# Shaping a minibinder for a SET domain methyltransferase

The target is a SET domain-containing protein-lysine N-methyltransferase from Alphaproteobacteria. The site consists mostly of loops and helices, which offer aromatic side chains, charged groups and exposed backbone.

Target sequence: MMTVRAQLKESPIEGIGVFAAEPVKAGQVVWEFNPDFDKEISREFYEAATGRLREYLDRYSYFKPGDDSVLVLEGDEGRYLNHTSKPNTDFSGWPVAVALRDIAVGEEITCDYSTFCPGFELY

Starting minibinder, 70 residues: SEKEKVFKLAYEILRESDNSKEILKKASELKSDPEYKEAAEILEDLIKNGKMSIKSAFHYVSKKLKELAQ

Predicted starting complex, target first:
Amino acid sequence: MMTVRAQLKESPIEGIGVFAAEPVKAGQVVWEFNPDFDKEISREFYEAATGRLREYLDRYSYFKPGDDSVLVLEGDEGRYLNHTSKPNTDFSGWPVAVALRDIAVGEEITCDYSTFCPGFELY
Amino acid sequence: SEKEKVFKLAYEILRESDNSKEILKKASELKSDPEYKEAAEILEDLIKNGKMSIKSAFHYVSKKLKELAQ
Repeated sequence: MMTVRAQLKESPIEGIGVFAAEPVKAGQVVWEFNPDFDKEISREFYEAATGRLREYLDRYSYFKPGDDSVLVLEGDEGRYLNHTSKPNTDFSGWPVAVALRDIAVGEEITCDYSTFCPGFELY
Repeated sequence: SEKEKVFKLAYEILRESDNSKEILKKASELKSDPEYKEAAEILEDLIKNGKMSIKSAFHYVSKKLKELAQ
């Protein structure tokens, strides 16, 4: 879940984005997986899913880093974080993400999805 | 597998892009390259017809690669 106050707004990057609602300092934790809050979905359930449920899971769920028997569907604003190649957060330490630099109130919070959506590490 | 190779190429395009507009531009250019044509068509379909953002395309393609790795 997000561990800083955030607001969903229209984003110049794409669609809806996540914006800081408080000042964030470099090195501050901005997101942490919470197993009592964020949803874990079995791979079997995902693979059997159809219709609108499958469409949603395809767009917003990802395989749990280090455990491809489970998918994560984030419980809050974190699922809407936009991708950039030069993000202001570091998700490579999943299940904990930190700010790479100071983030001002009203600034968009971004991540690099390739750091936690593994598909190529198998090769 | 041939499908796995195609999705690896699609993932490479995603990783090198910052938004869906940039993906569509690269896909349009790569459709003339036989090696990339199918990967480019997959990405165009996801974004144009599937109305996916780049983040959703990352989620979809990453999961397809995991499925195909078996």

All structures and binding effects here are computed, not measured. Each step modifies the running best, and its replacements are carried forward only if it comes out ahead. Residues belong to the binder unless marked as the target's.

## Helix 4, helix 1 and the nearby loops

The first step changes Lys63 to Gln and Leu65 to Val, and underperforms badly in silico. Lys63 lies against target Tyr46, Asp58, Phe63 and Leu71 and hydrogen-bonds to the backbone of target Leu57, Asp58 and Ser61. The shorter, neutral Gln only grazes target Tyr46. Position 65 moves from target Gly119 to Phe120 and the pose shifts, though the lost lysine network seems the likelier cause.

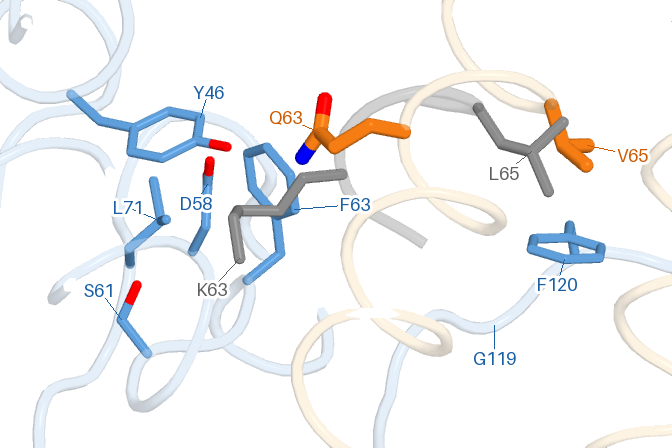
Lys63 to Gln and Leu65 to Val near target Tyr46, Asp58 and Phe120, with old side chains gray, new ones orange and target residues blue. Throughout, dashed lines are the polar contacts of just the one model drawn; some don't hold up in repeat predictions, and the text doesn't count them.

Changing Lys8 to Arg, Arg15 to Lys and Asp18 to Ala underperforms the running best. Arg8 reaches target Phe120 and Lys15 stays on target Ser114, but Ala18 cannot make aspartate's hydrogen bonds to target Ser85. That loss, along with Lys55 letting go of the target backbone, may outweigh the new contact.

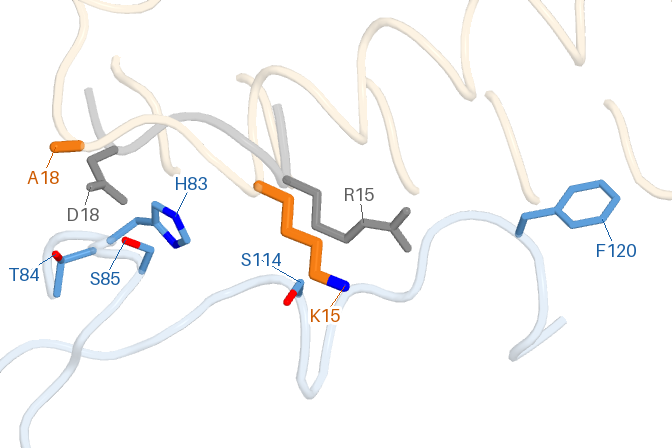
Asp18 to Ala and Arg15 to Lys beside target His83, Ser85 and Ser114.

Next come Tyr11 to Leu, Ser20 to Arg and Phe58 to His, which together underperform. Leu11 loses target Cys117 and Phe120, while His58 keeps target Tyr113 but leaves target His83 and Ser114. Arg20 trades a hydrogen bond to target Glu14 for a salt bridge with target Asp58. The binder sits differently, so blame is hard to assign.

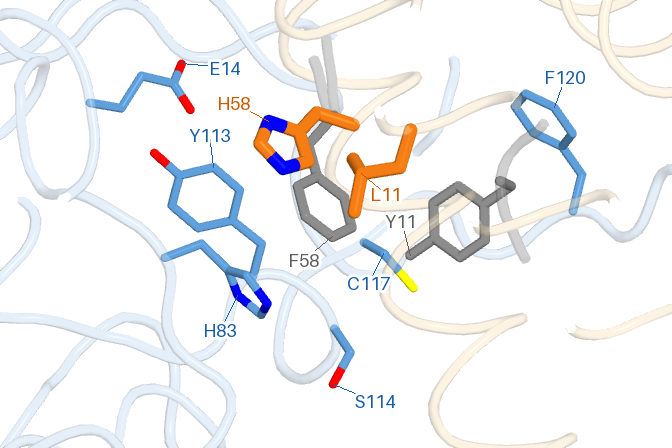
Phe58 to His and Tyr11 to Leu with target His83, Tyr113, Cys117 and Phe120.

With Arg15 to Gly and Lys55 to Arg, the design underperforms in silico. Glycine has no side chain to rest on target Ser114. Arg55 still bonds to target Tyr80 and Asn82, but exchanges the backbone of target Ile16 for that of target Leu81. Its broad guanidinium may fit less well than lysine's compact ammonium.

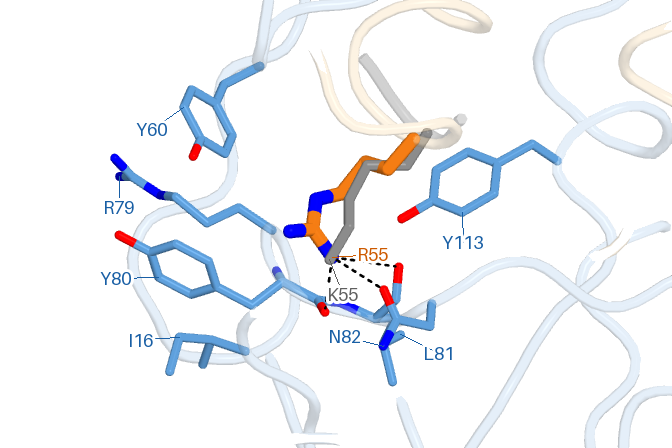
Lys55 to Arg among target Ile16, Tyr80, Leu81 and Asn82.

Pairing Tyr11 to Met with Lys63 to His also underperforms. Met11 still touches target Phe120 but lacks a hydroxyl for the backbone of target Cys117. His63 bonds to target Tyr46 and Ser61, yet loses the backbone bonds to target Leu57 and Asp58, probably because a short ring cannot stand in for a long, charged donor.

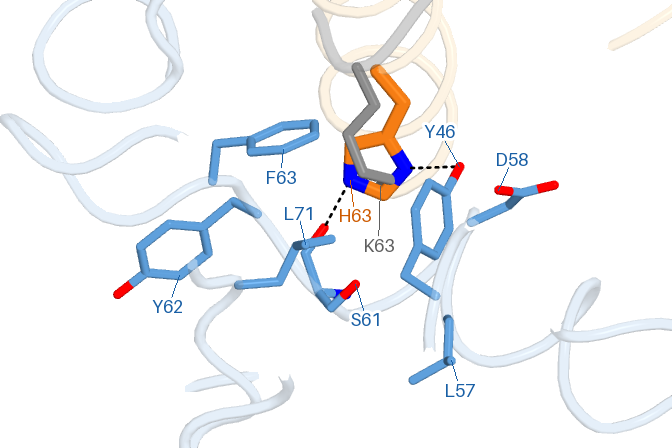
Lys63 to His among target Tyr46, Leu57, Asp58 and Ser61.

The step combining Asn19 to Arg, Gly50 to Arg and Lys55 to Trp underperforms by a wide margin. No reliable bound arrangement emerges, so there are no new contacts to read. A bulky indole in the polar niche of Lys55 is a plausible culprit, but either arginine could contribute.

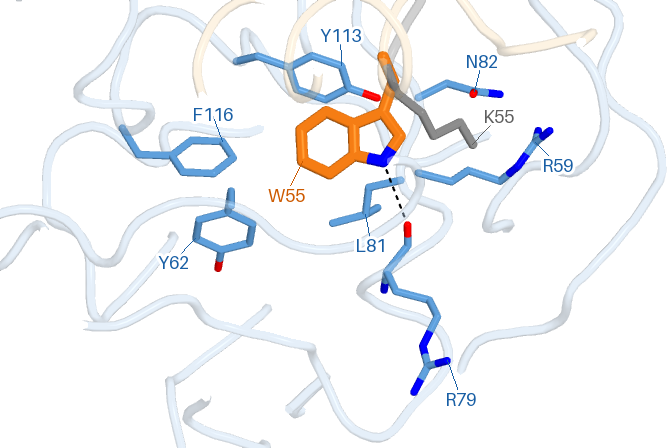
Lys55 to Trp with target Leu81, Asn82 and Tyr113.

## The target's Cys117 loop and the Tyr113 surface

Glu4 to Asp, Tyr11 to Phe and Arg15 to Met leave the design about level with the running best. Position 4 has no lasting contact either way, and Met15 still rests on target Ser114. Phe11 gives up the bond to target Cys117 but lies against target Ser114, Gly119 and Leu122, which may compensate.

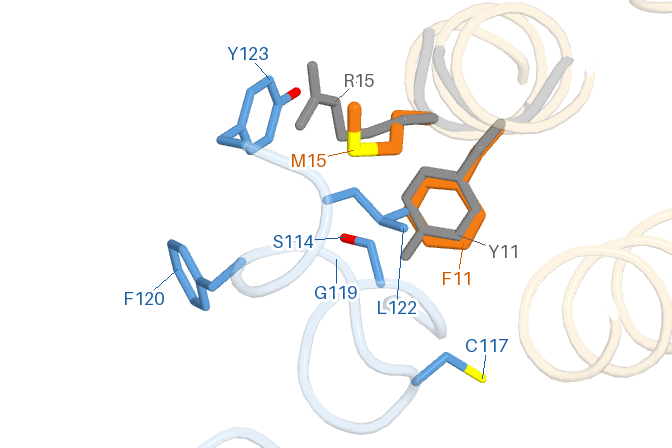
Tyr11 to Phe and Arg15 to Met near target Ser114, Cys117, Gly119 and Leu122.

Pairing Tyr11 to Phe with Lys66 to Val outperforms in silico and gives a new running best. Phe11 settles against target Ser114, Pro118 and Gly119. Val66 keeps target Phe63 and Asp68 and adds target Pro118, a natural partner for a small hydrophobic group. Since Phe11 also appears in the preceding tie, valine is the likelier contributor, though it is never tested alone.

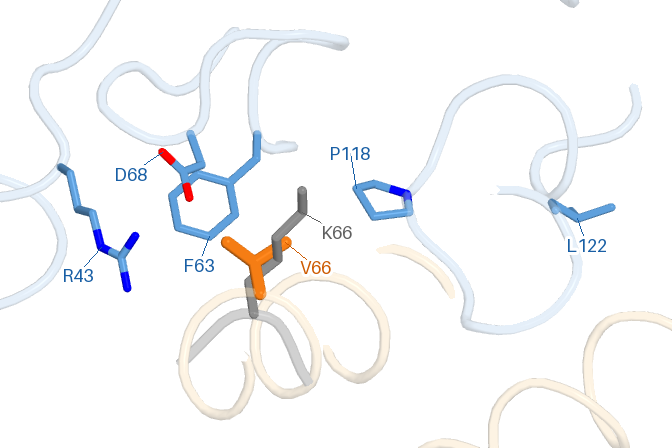
Lys66 to Val beside target Phe63, Asp68 and Pro118.

Changing Phe11 to Tyr and His59 to Arg outperforms that design, and both replacements are kept. The restored Tyr11 bonds to the backbone of target Cys117 and Gly119. Where His59 only leans on the surface, binder Arg59 hydrogen-bonds to target Tyr113 and to the backbone of target Arg59 and Arg79. Better pairing with exposed backbone at both positions may explain the gain.

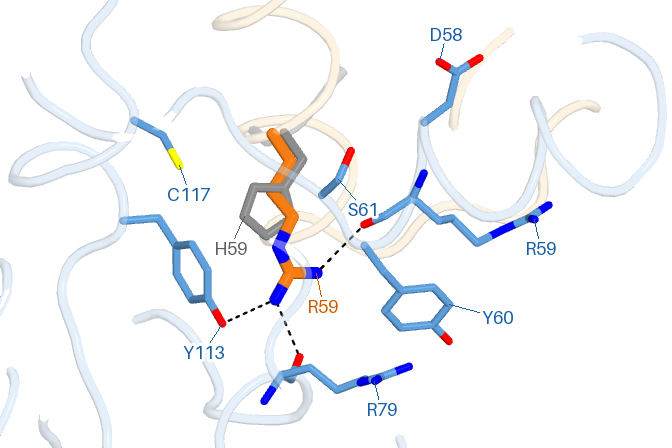
His59 to Arg among target Arg59, Tyr60, Arg79 and Tyr113.

With Ile54 to Leu and Arg59 to Ile, the result is roughly a tie. Leu54 preserves the contacts with target Glu14 and His83. Ile59 loses arginine's hydrogen bonds but nestles against target Tyr60, Tyr62 and Tyr113, suggesting that this aromatic patch also accepts a hydrophobic partner. Neither replacement is kept.

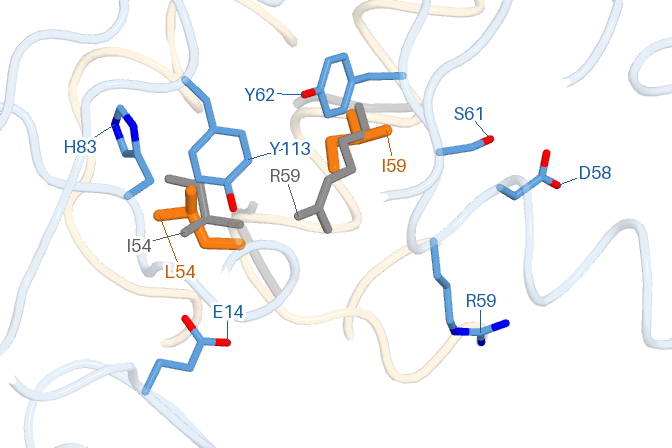
Arg59 to Ile and Ile54 to Leu with target Glu14, Tyr62, His83 and Tyr113.

Ser56 to Gln together with Ser62 to Met underperforms. Gln56 bonds to target Tyr60 instead of the backbone of target Arg59. Met62 stays on target Cys117 but loses the backbone bond to target Pro118, and Tyr11 loses part of its hold on that loop. Small hydroxyl side chains may suit these close approaches better.

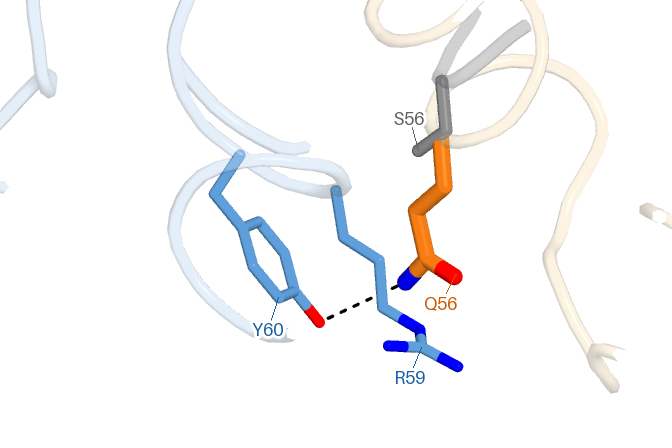
Ser56 to Gln beside target Arg59 and Tyr60.

## Around target Glu14 and His83, and along helix 4

The step combining Ser53 to Ile, Ile54 to Ala and Leu65 to Ile outperforms in silico and becomes the running best. Ile53 still touches target Glu14, and Ile65 target Gly119. Ala54 keeps its backbone bond to target Glu14 but leaves target His83, which now bonds to the backbone of Arg15. Asp18 and Asn19 gain contact with target Thr84 and Glu14, respectively. Alanine may let that loop settle closer, but other contacts are lost, so the explanation is tentative.

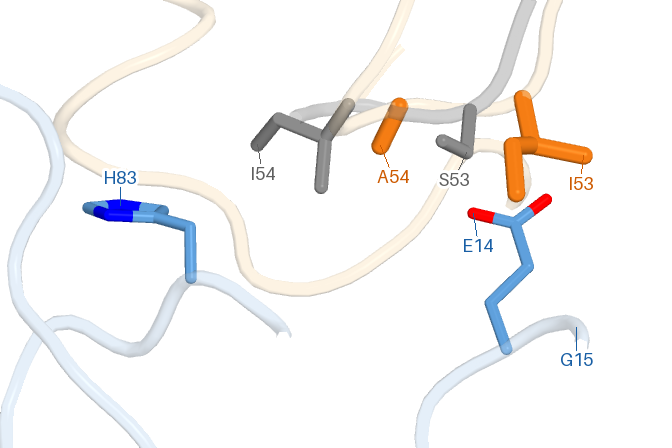
Ile54 to Ala and Ser53 to Ile near target Glu14, Gly15 and His83.

Arg15 to Lys, Asp18 to Ser and Tyr60 to Trp make little difference. Lys15 reproduces arginine's contacts, and Trp60 rests on target Asp58 as tyrosine does. Ser18 loses the backbone bond to target Ser85, so that bond appears dispensable here.

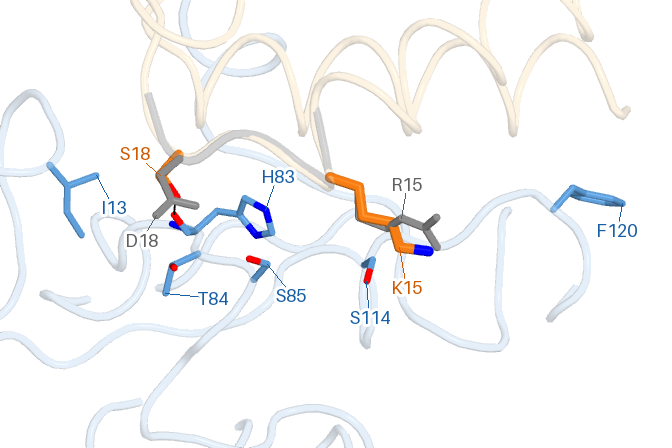
Arg15 to Lys and Asp18 to Ser near target His83, Thr84, Ser85 and Ser114.

Changing Lys25 to Glu and Gly50 to Gln about matches the running best, which stays in place. Position 25 makes no stable contact, and position 50 bonds to target Arg59 through its backbone, which glutamine supplies too.

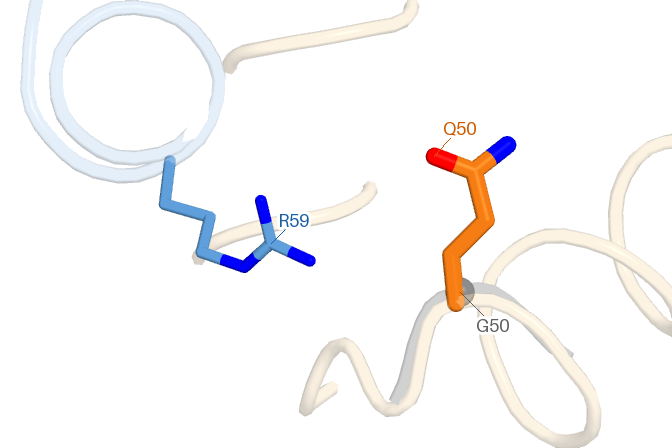
Gly50 to Gln beside target Arg59.

With Met52 to Gln and Phe58 to Tyr, the design underperforms heavily. Gln52 largely withdraws from target Arg59, and Gly50 loses its bond there. Tyr58 stays on target His83 and Tyr113 but now bonds to the backbone of target Ser114 rather than lying against that residue. Added polarity at either position may disturb a close nonpolar fit.

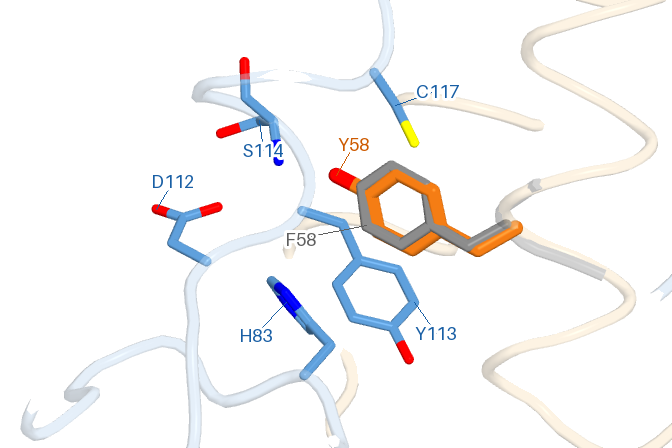
Phe58 to Tyr among target His83, Tyr113 and Ser114.

Arg15 to Gly plus Ile65 to Val greatly underperforms, and the complex cannot be placed with confidence. Both trim side chains that touch the target, at its Ser114 and Gly119 respectively, and glycine may also loosen helix 1. Each replacement appears in an earlier losing step, but neither is isolated.

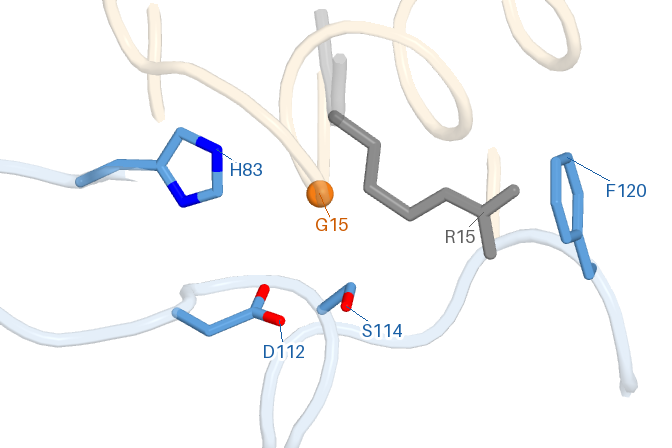
Arg15 to Gly, overlaid on the earlier design's pose, near target His83, Ser114 and Phe120.

Pairing Met52 to Asp with Lys63 to Tyr underperforms sharply in silico. Asp52 leaves target Arg59. Tyr63 touches target Tyr46 and Phe63 and bonds to target Glu47, but forfeits all of lysine's backbone bonds. As with Gln and His at this position, the missing ammonium is a likely cost.

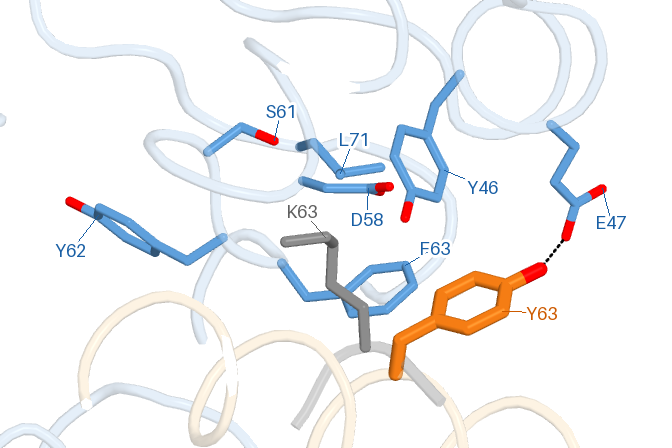
Lys63 to Tyr among target Tyr46, Glu47, Asp58 and Phe63.

## The whole interface

The overall best design carries Ser53 to Ile, Ile54 to Ala, His59 to Arg, Leu65 to Ile and Lys66 to Val. It far outperforms the start in silico, and its interface is predicted with confidence.

Final sequence: SEKEKVFKLAYEILRESDNSKEILKKASELKSDPEYKEAAEILEDLIKNGKMIAKSAFRYVSKKIVELAQ

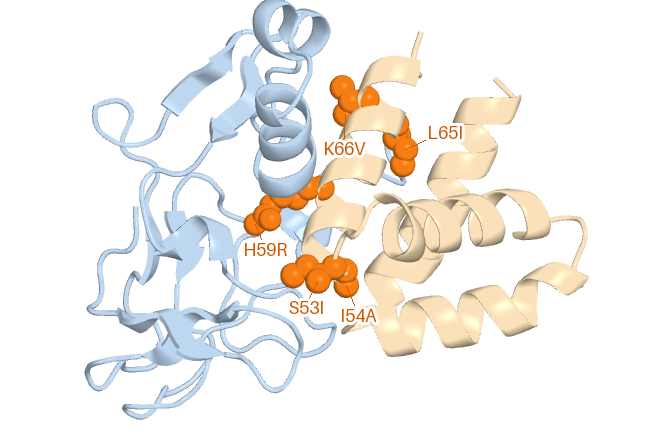
The final complex, with the target pale blue, the binder pale orange and side chains that differ from the start as orange spheres.

The predictions favor a helix 4 that reaches the target's backbone with long, positively charged donors: Lys55, Lys63 and Arg59, although Ile appears tolerated at 59. Around them, they favor nonpolar contact from Met52 and Phe58, a small Ala54 beside Ile53, and branched hydrophobic residues, Ile65 and Val66, by target Pro118 and Gly119. On helix 1, they favor an aromatic ring at 11 and a long side chain at 15.

Designs fare worse in silico when they replace Lys55 or Lys63, enlarge Ser56 and Ser62, make 52 or 58 more polar, or carry Gly15 or Val65. Because these replacements all arrive in combinations, each warning is an inference about predicted binding.